# Redesigning a nanobody against a universal stress protein

The site on this universal stress protein from Methanobacteriales posed a mixed chemical problem: a strand carrying hydrophobic side chains lay among acidic and basic residues. A binder had to cover the greasy surface without burying unpartnered charges.

Target sequence: MFNTIMVPTDGSEYSQKAEDTALALAKKLDSTVVAVHIIDEKLIYPYEVLEEEGKSILHKVQEKGEEIGVKVDEILIVGSPTNDMAKITEKAGADLVVMSTHGKTGLERLIMGSVAESALKKIPVPVLLVKKG

Starting nanobody: EVQLVESGGGLVQPGRSLTLSCAASGFNVGINLMGWYRQAPGKQRELVAAIMRGRINYADSVKGRFTISRDNAKNSIYLQMNSLRPEDTALYYCARILDVLNPDDFDYWGQGTQVTVSS

The predicted pose of the binder on its target:
Amino acid sequence: MFNTIMVPTDGSEYSQKAEDTALALAKKLDSTVVAVHIIDEKLIYPYEVLEEEGKSILHKVQEKGEEIGVKVDEILIVGSPTNDMAKITEKAGADLVVMSTHGKTGLERLIMGSVAESALKKIPVPVLLVKKG
Amino acid sequence: EVQLVESGGGLVQPGRSLTLSCAASGFNVGINLMGWYRQAPGKQRELVAAIMRGRINYADSVKGRFTISRDNAKNSIYLQMNSLRPEDTALYYCARILDVLNPDDFDYWGQGTQVTVSS
């Protein structure tokens, strides 16, 4: 159980705590981590900048995994955090999602009754929430 | 709800041209990774062409013959197929791809439109 652990990350300090939790858990369970960064299709920044930033965020998670012997796969999404989360979880092959309650992507503003709640309802597997902290 | 509706398939002679259309709803084609895929009988589904903003990629087997394009006002993508060959016979799907690092792994697709190239 918990053979593939997905960690959505926006590169923030809050998401990094979720990354570290997912990596520590995967080490103990001998699991693979799938790091996911979502470029919100409604962002106004130039796409090329967002793509390079997303690759860097994901690569840093892979480097942390490599340091402790945990395999990390990387998925860079263009889509909607609220509408596409179920499909993203399926694509990752995840049987556990580890995520922060806060972050830079707008989920932070909507925690506990907003976008985060809507996204949580759509995730078809257990979710471990990493609190601010 | 994401929906993709392909049209424009048919029976054509080798060497002729055909244009496929894909009308999308529930998302904006102009900012998403979109693609045309095809599956011939008994074969694996394969990427034909993909478009994302200013980037276009083609499978080697169709380069120079097929052109992908989009019309943001109609929220649609197109595949212009020239110099058709019998081996282009397949069911053609329009798809939306979420993972921009792996365009072979599409996430949303339509029911497809049949293209048959035969004498």

All structures and binding effects here, however plausible, were predicted rather than measured. Numbering is sequential along each chain, with no antibody scheme, and all mutations were in the binder.

## L101D

Leu101 in CDR3 rested against target Leu76. Set against the starting design, L101D was predicted to bind far more weakly. No reliable pose emerged; trading a hydrophobic contact for a charge may have been costly in this background.

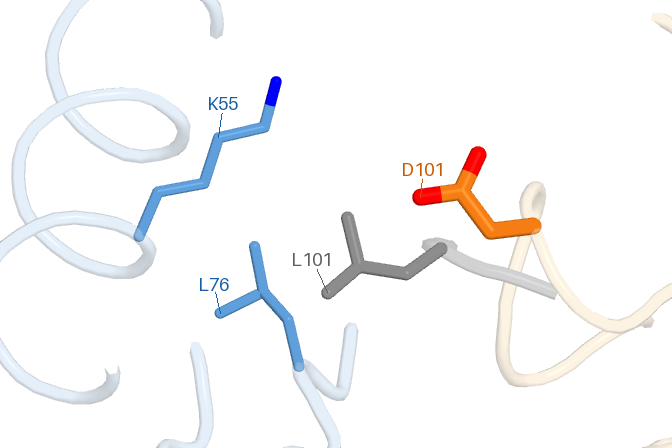
L101D overlaid on the earlier pose near target Lys55 and Leu76, with the old side chain gray, the new orange and target residues blue. Dashes in these pictures mark polar contacts in a single prediction; only those that persist from model to model count as bonds in the text.

## R55S and L101D

Arg55 in CDR2 formed a salt bridge with target Glu51, while Leu101 touched target Leu76. With both mutated, predicted affinity fell sharply. The candidate could not be placed confidently, leaving the serine's effect unknown.

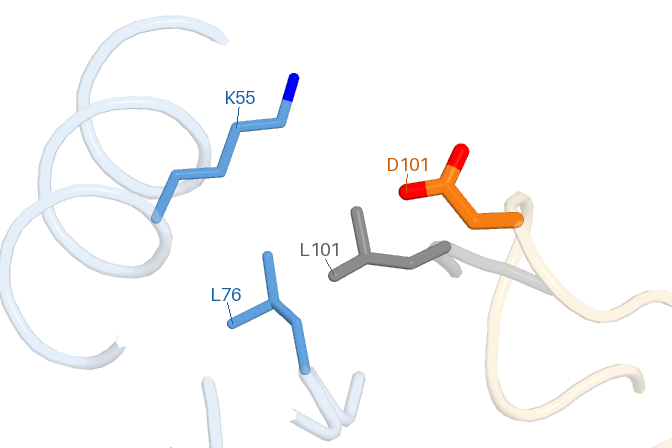
L101D superimposed on the earlier pose, with target Lys55 and Leu76.

## R55K, D99N and L101Y

Arg55 paired with target Glu51, Asp99 in CDR3 lay against target Ile75 and Lys91, and Leu101 met target Leu76. The computed comparison strongly favored the running best. Without a dependable pose, no single mutation could be blamed.

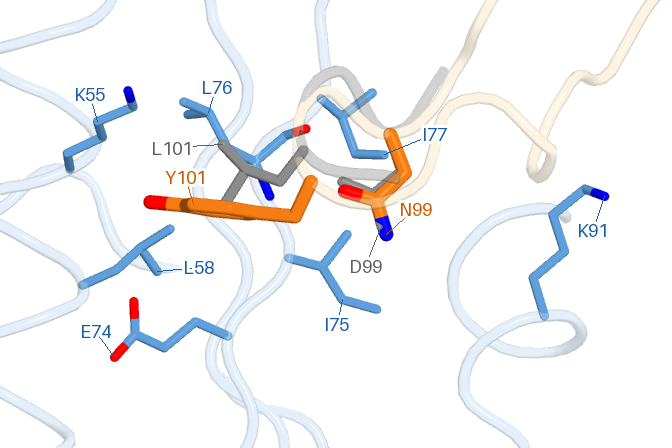
L101Y and D99N near target Lys55, Ile75, Leu76 and Lys91.

## L101D and F106Y

Leu101 contacted target Leu76, whereas Phe106 in CDR3 had no steady partner. With these mutations, modelled binding was much poorer. The pose was uncertain, and the added hydroxyl evidently did not rescue L101D.

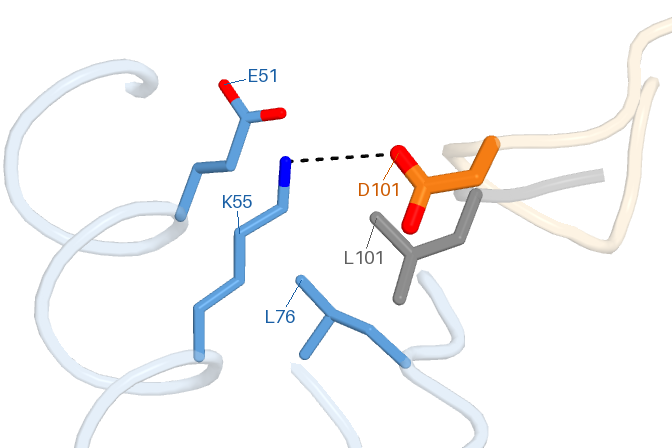
L101D with target Glu51, Lys55 and Leu76.

## L33R, I97G and L101D

Neither Leu33 in CDR1 nor Ile97 in CDR3 held steady contacts; Leu101 touched target Leu76. This candidate was expected to bind more tightly and became the running best.

Asp101 formed a salt bridge with target Lys55, despite sitting near the like-charged Glu51. Binder Ile31 reached target Val78 and binder Arg53 paired with target Glu48, while Arg55 lost its bridge and binder Val100 left Val78. Arg33 and Gly97 made no steady contacts. Since L101D alone had fared badly, one or both probably helped indirectly, perhaps letting CDR3 settle differently.

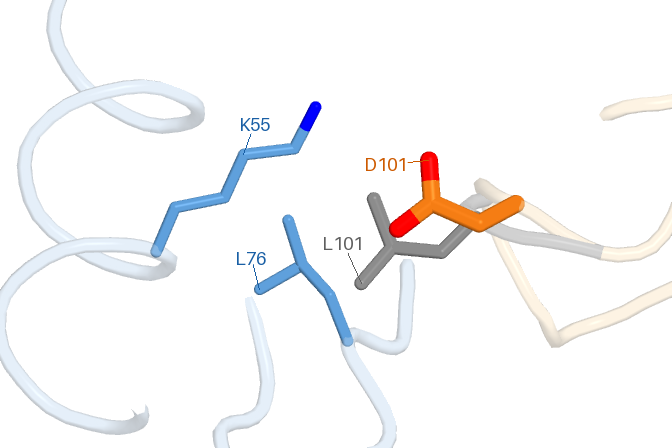
L101D beside target Lys55 and Leu76.

## D99F and V100W

Asp99 touched target Lys91, and Val100 held target Leu76 through packing and a backbone hydrogen bond. In silico, the mutations greatly lowered affinity. No convincing pose remained; the aromatic rings may have been too bulky beside the strand.

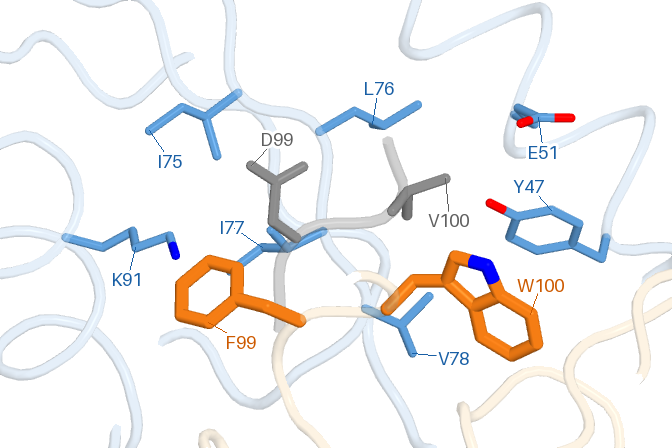
D99F and V100W near target Tyr47, Leu76 and Lys91.

## G26D and D99P

Gly26 in CDR1 grazed target Glu41, and Asp99 leaned on target Lys91. Against the running best, predicted binding was far inferior. Lacking a reliable pose, repulsion from Glu41 and proline's restriction of CDR3 remained conjectures.

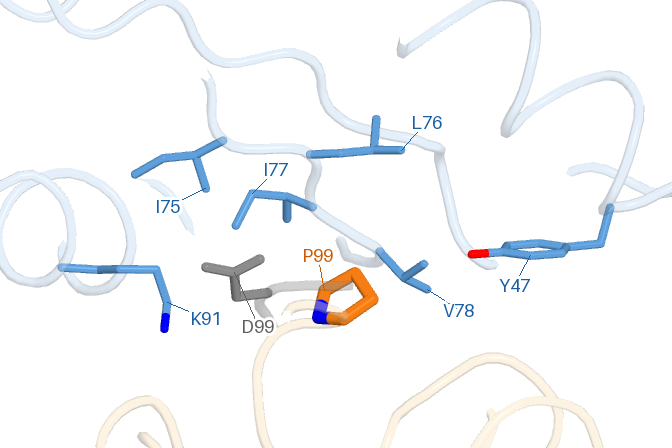
D99P overlaid on the earlier pose, with target Ile75, Leu76, Ile77 and Lys91.

## G26N and R96K

Gly26 skimmed target Glu41, while Arg96 in CDR3 bridged target Glu41 and Asp84. With these mutations, predicted affinity rose, and both were carried forward.

Lys96 kept the Glu41 bridge and exchanged Asp84 for a hydrogen bond to the backbone of target Val78. Asn26 made only glancing contacts, and Asp99 loosened from Lys91. CDR1, however, gathered around Glu41: binder Phe27 packed against it, and Asn28 and Asn32 bonded to its backbone. That network plausibly explained the gain, although neither mutation was tested alone.

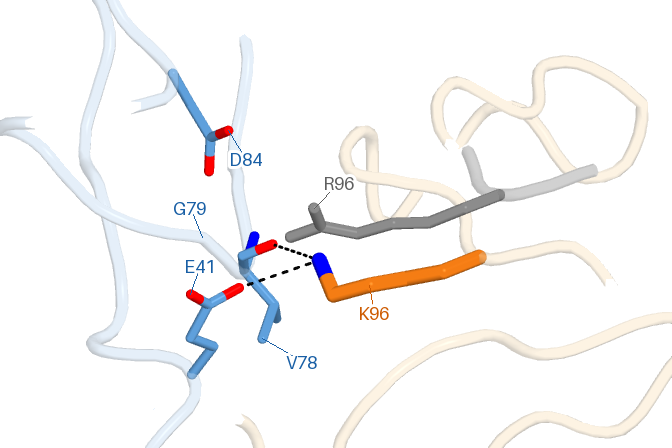
R96K with target Glu41, Val78, Gly79 and Asp84.

## Y108I

Tyr108 in CDR3 hydrogen-bonded to target Asp84 and lay against it and Lys87. The predicted advantage went to the running best. Isoleucine only brushed those residues, probably because it lacked tyrosine's reach and hydroxyl.

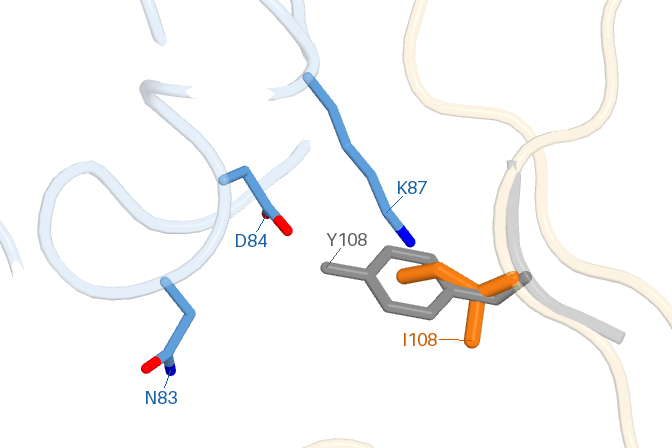
Y108I near target Asn83, Asp84 and Lys87.

## N28W, D99N and Y108E

Asn28 shared a backbone hydrogen bond with target Glu41, Asp99 grazed the target strand and Lys91, and Tyr108 engaged target Asp84 and Lys87. With all three mutated, binding was expected to be much poorer. No trustworthy pose emerged, though a glutamate near Asp84 could have been repelled.

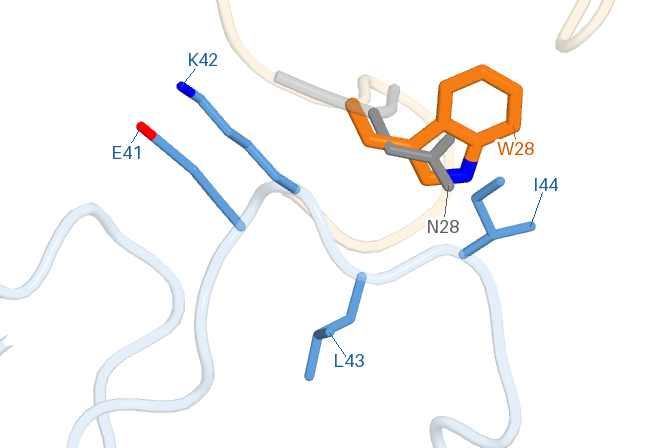
N28W with target Glu41, Lys42, Leu43 and Ile44.

## M52F, K96R and V100W

Met52 in CDR2 touched target Tyr47, Lys96 held target Glu41 and Val78, and Val100 paired with target Leu76. The candidate was predicted to bind far less tightly. Every replacement was larger, suggesting crowding, but the pose was too uncertain to tell.

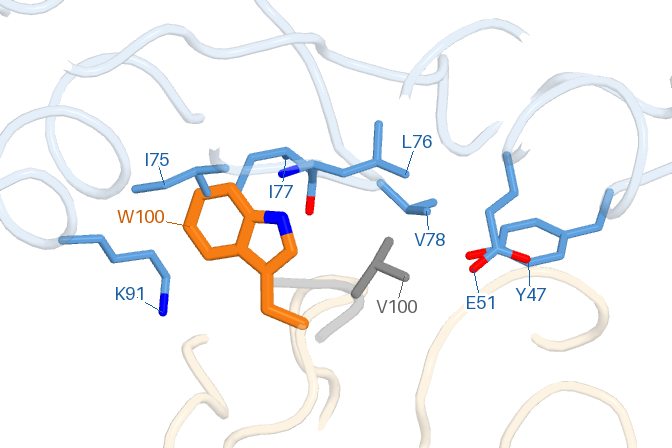
V100W overlaid on the earlier pose near target Tyr47, Glu51 and Leu76.

## G97N and D107S

Gly97 brushed target Val78. Asp107 in CDR3 formed a salt bridge with target Lys91 and bonded through its backbone to target Lys87. In silico, the mutations lowered affinity.

Asn97 still only grazed Val78, and Ser107 lost both bonds. Binder Phe106 gained packing, but Phe27 and Asn28 released target Glu41. Either the missing charge or reduced loop flexibility could have contributed.

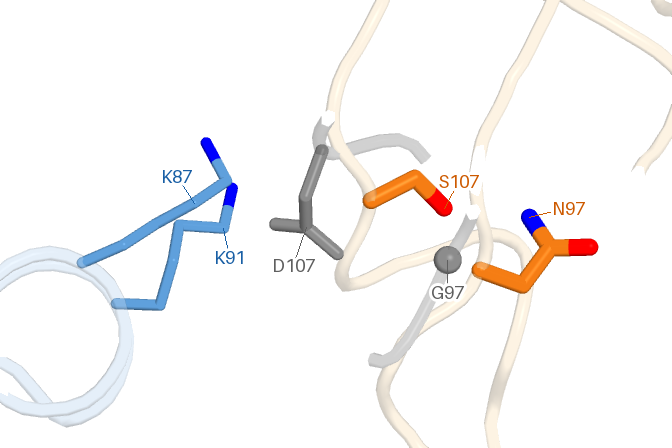
D107S and G97N, with target Lys87 and Lys91.

## R53G

Arg53 in CDR2 lay against target Tyr47. Set against the running best, R53G showed superior predicted binding and was kept.

Gly53 scarcely touched the target, but the backbone of binder Gly54 now bonded to target Glu48. Binder Asn28 and Ile31 gained packing with target Leu43 and Leu50, respectively, while Asp107 lost its backbone bond to Lys87. Removing the long side chain may have let CDR1 and CDR2 sit closer.

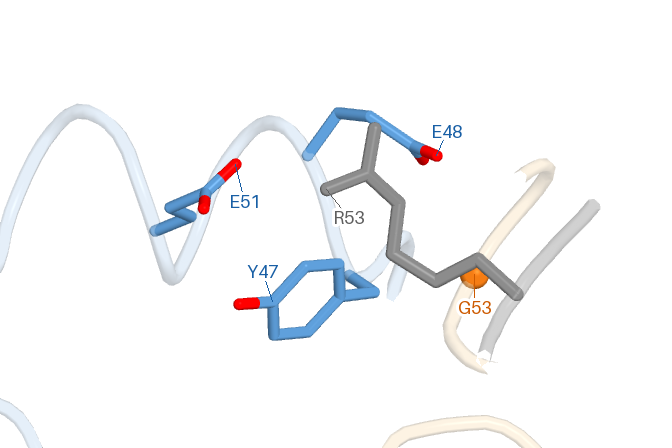
R53G near target Tyr47, Glu48 and Glu51.

## V100W

Val100 contacted target Tyr47 and Leu76, sharing a backbone hydrogen bond with the latter. With V100W, computed affinity fell steeply.

Tryptophan kept those interactions and added target Ile39, Glu51 and Val78, but binder Gly54 lost its Glu48 bond and Asp107 its Lys87 packing. The large ring probably gained local contacts at the expense of the overall fit.

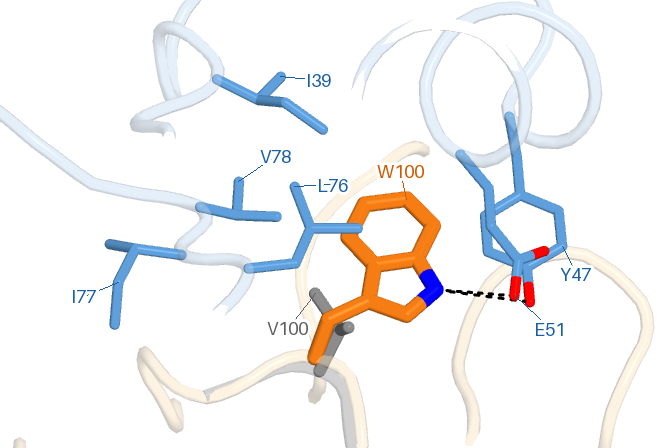
V100W among target Ile39, Tyr47, Glu51, Leu76 and Val78.

## F27P and R55F

Phe27 rested on target Glu41, and Arg55 had by now regained its bridge to target Glu51. The prediction heavily favored the running best.

The pose shifted. Phe55 found no steady partner, and although the Pro27 backbone bonded to target Lys42, binder Asn28 lost its hold on that loop. Both a reshaped CDR1 and the missing salt bridge were plausible causes.

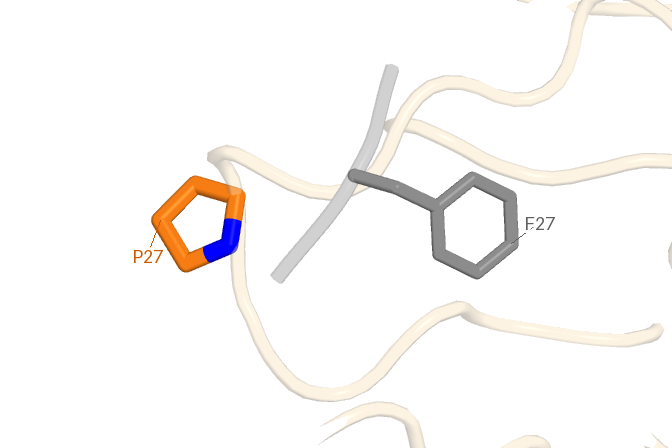
F27P, with the old binder laid onto the new pose.

## D107G

Asp107 lay against target Lys87 and paired with target Lys91. With glycine there, modelled binding was much poorer. Gly107 made a backbone bond to Lys87, and binder Asp105 added packing with Lys91, but apparently neither replaced the carboxylate.

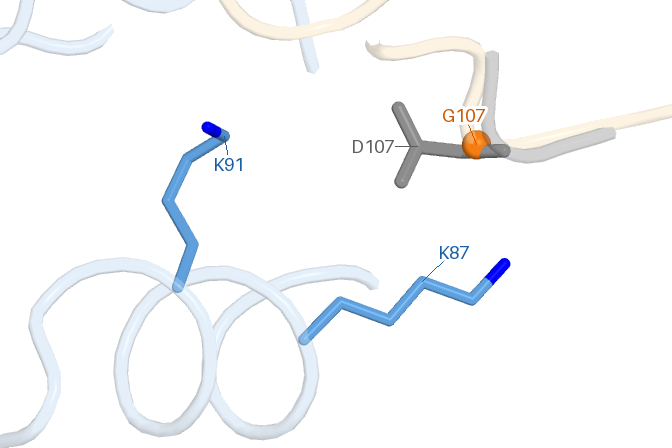
D107G beside target Lys87 and Lys91.

## Y108H

Tyr108 packed against target Asp84 and hydrogen-bonded to it. The Y108H candidate was expected to bind less tightly. Histidine only skimmed target Asp84 and Lys87, suggesting that a shorter polar ring could not span the gap.

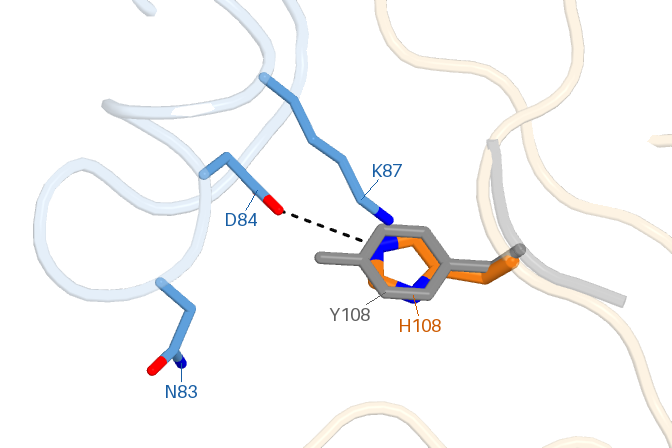
Y108H with target Asn83, Asp84 and Lys87.

## N28T and K96R

Asn28 engaged target Glu41, Lys42 and Leu43, while Lys96 linked target Glu41 and Val78. In silico, these mutations markedly lowered affinity.

Arg96 recovered its bridge to target Asp84 but lacked the Val78 bond. Thr28 hardly reached the loop, and binder Phe27 and Ile31 lost packing. A loosened CDR1 was the likely cost, though either mutation could have caused it.

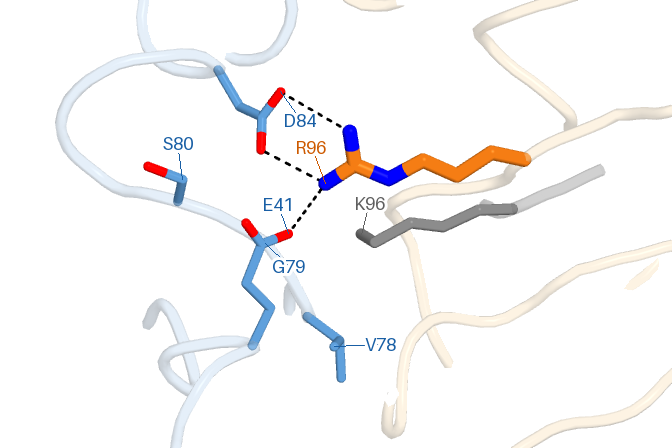
K96R near target Glu41, Val78 and Asp84.

## The resulting design and what the target favors

The overall best was the R53G candidate, carrying G26N, L33R, R53G, R96K, I97G and L101D. It was predicted to bind far better than the start, with a confidently modelled interface.

Final sequence: EVQLVESGGGLVQPGRSLTLSCAASNFNVGINRMGWYRQAPGKQRELVAAIMGGRINYADSVKGRFTISRDNAKNSIYLQMNSLRPEDTALYYCAKGLDVDNPDDFDYWGQGTQVTVSS

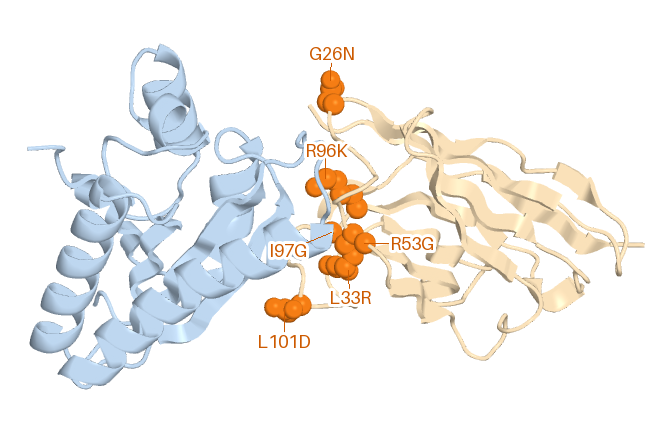
The final complex, with the target pale blue, the binder pale orange and mutated side chains as orange spheres.

The predictions favored a CDR3 whose aliphatic Leu98 and Val100 paired backbone to backbone with target Val78 and Leu76. Complementary charges surrounded this core: binder Lys96 met target Glu41, Arg55 met Glu51, Asp101 met Lys55, and Asp105 and Asp107 met Lys91. Asp101, however, was favored only alongside Arg33 and Gly97. Binder Tyr108 supplied the long hydrogen-bond donor for target Asp84.

In the other binder loops, the favored arrangement had polar Asn28 and Asn32 bonding to the backbone of target Glu41, hydrophobic Ile31 and Met52 against target Tyr47, and glycine at position 53. The predictions argued most clearly against tryptophan at binder position 100, removing the carboxylate at 107 and shortening Tyr108. Combined mutations also suggested leaving Phe27 and Asn28 intact.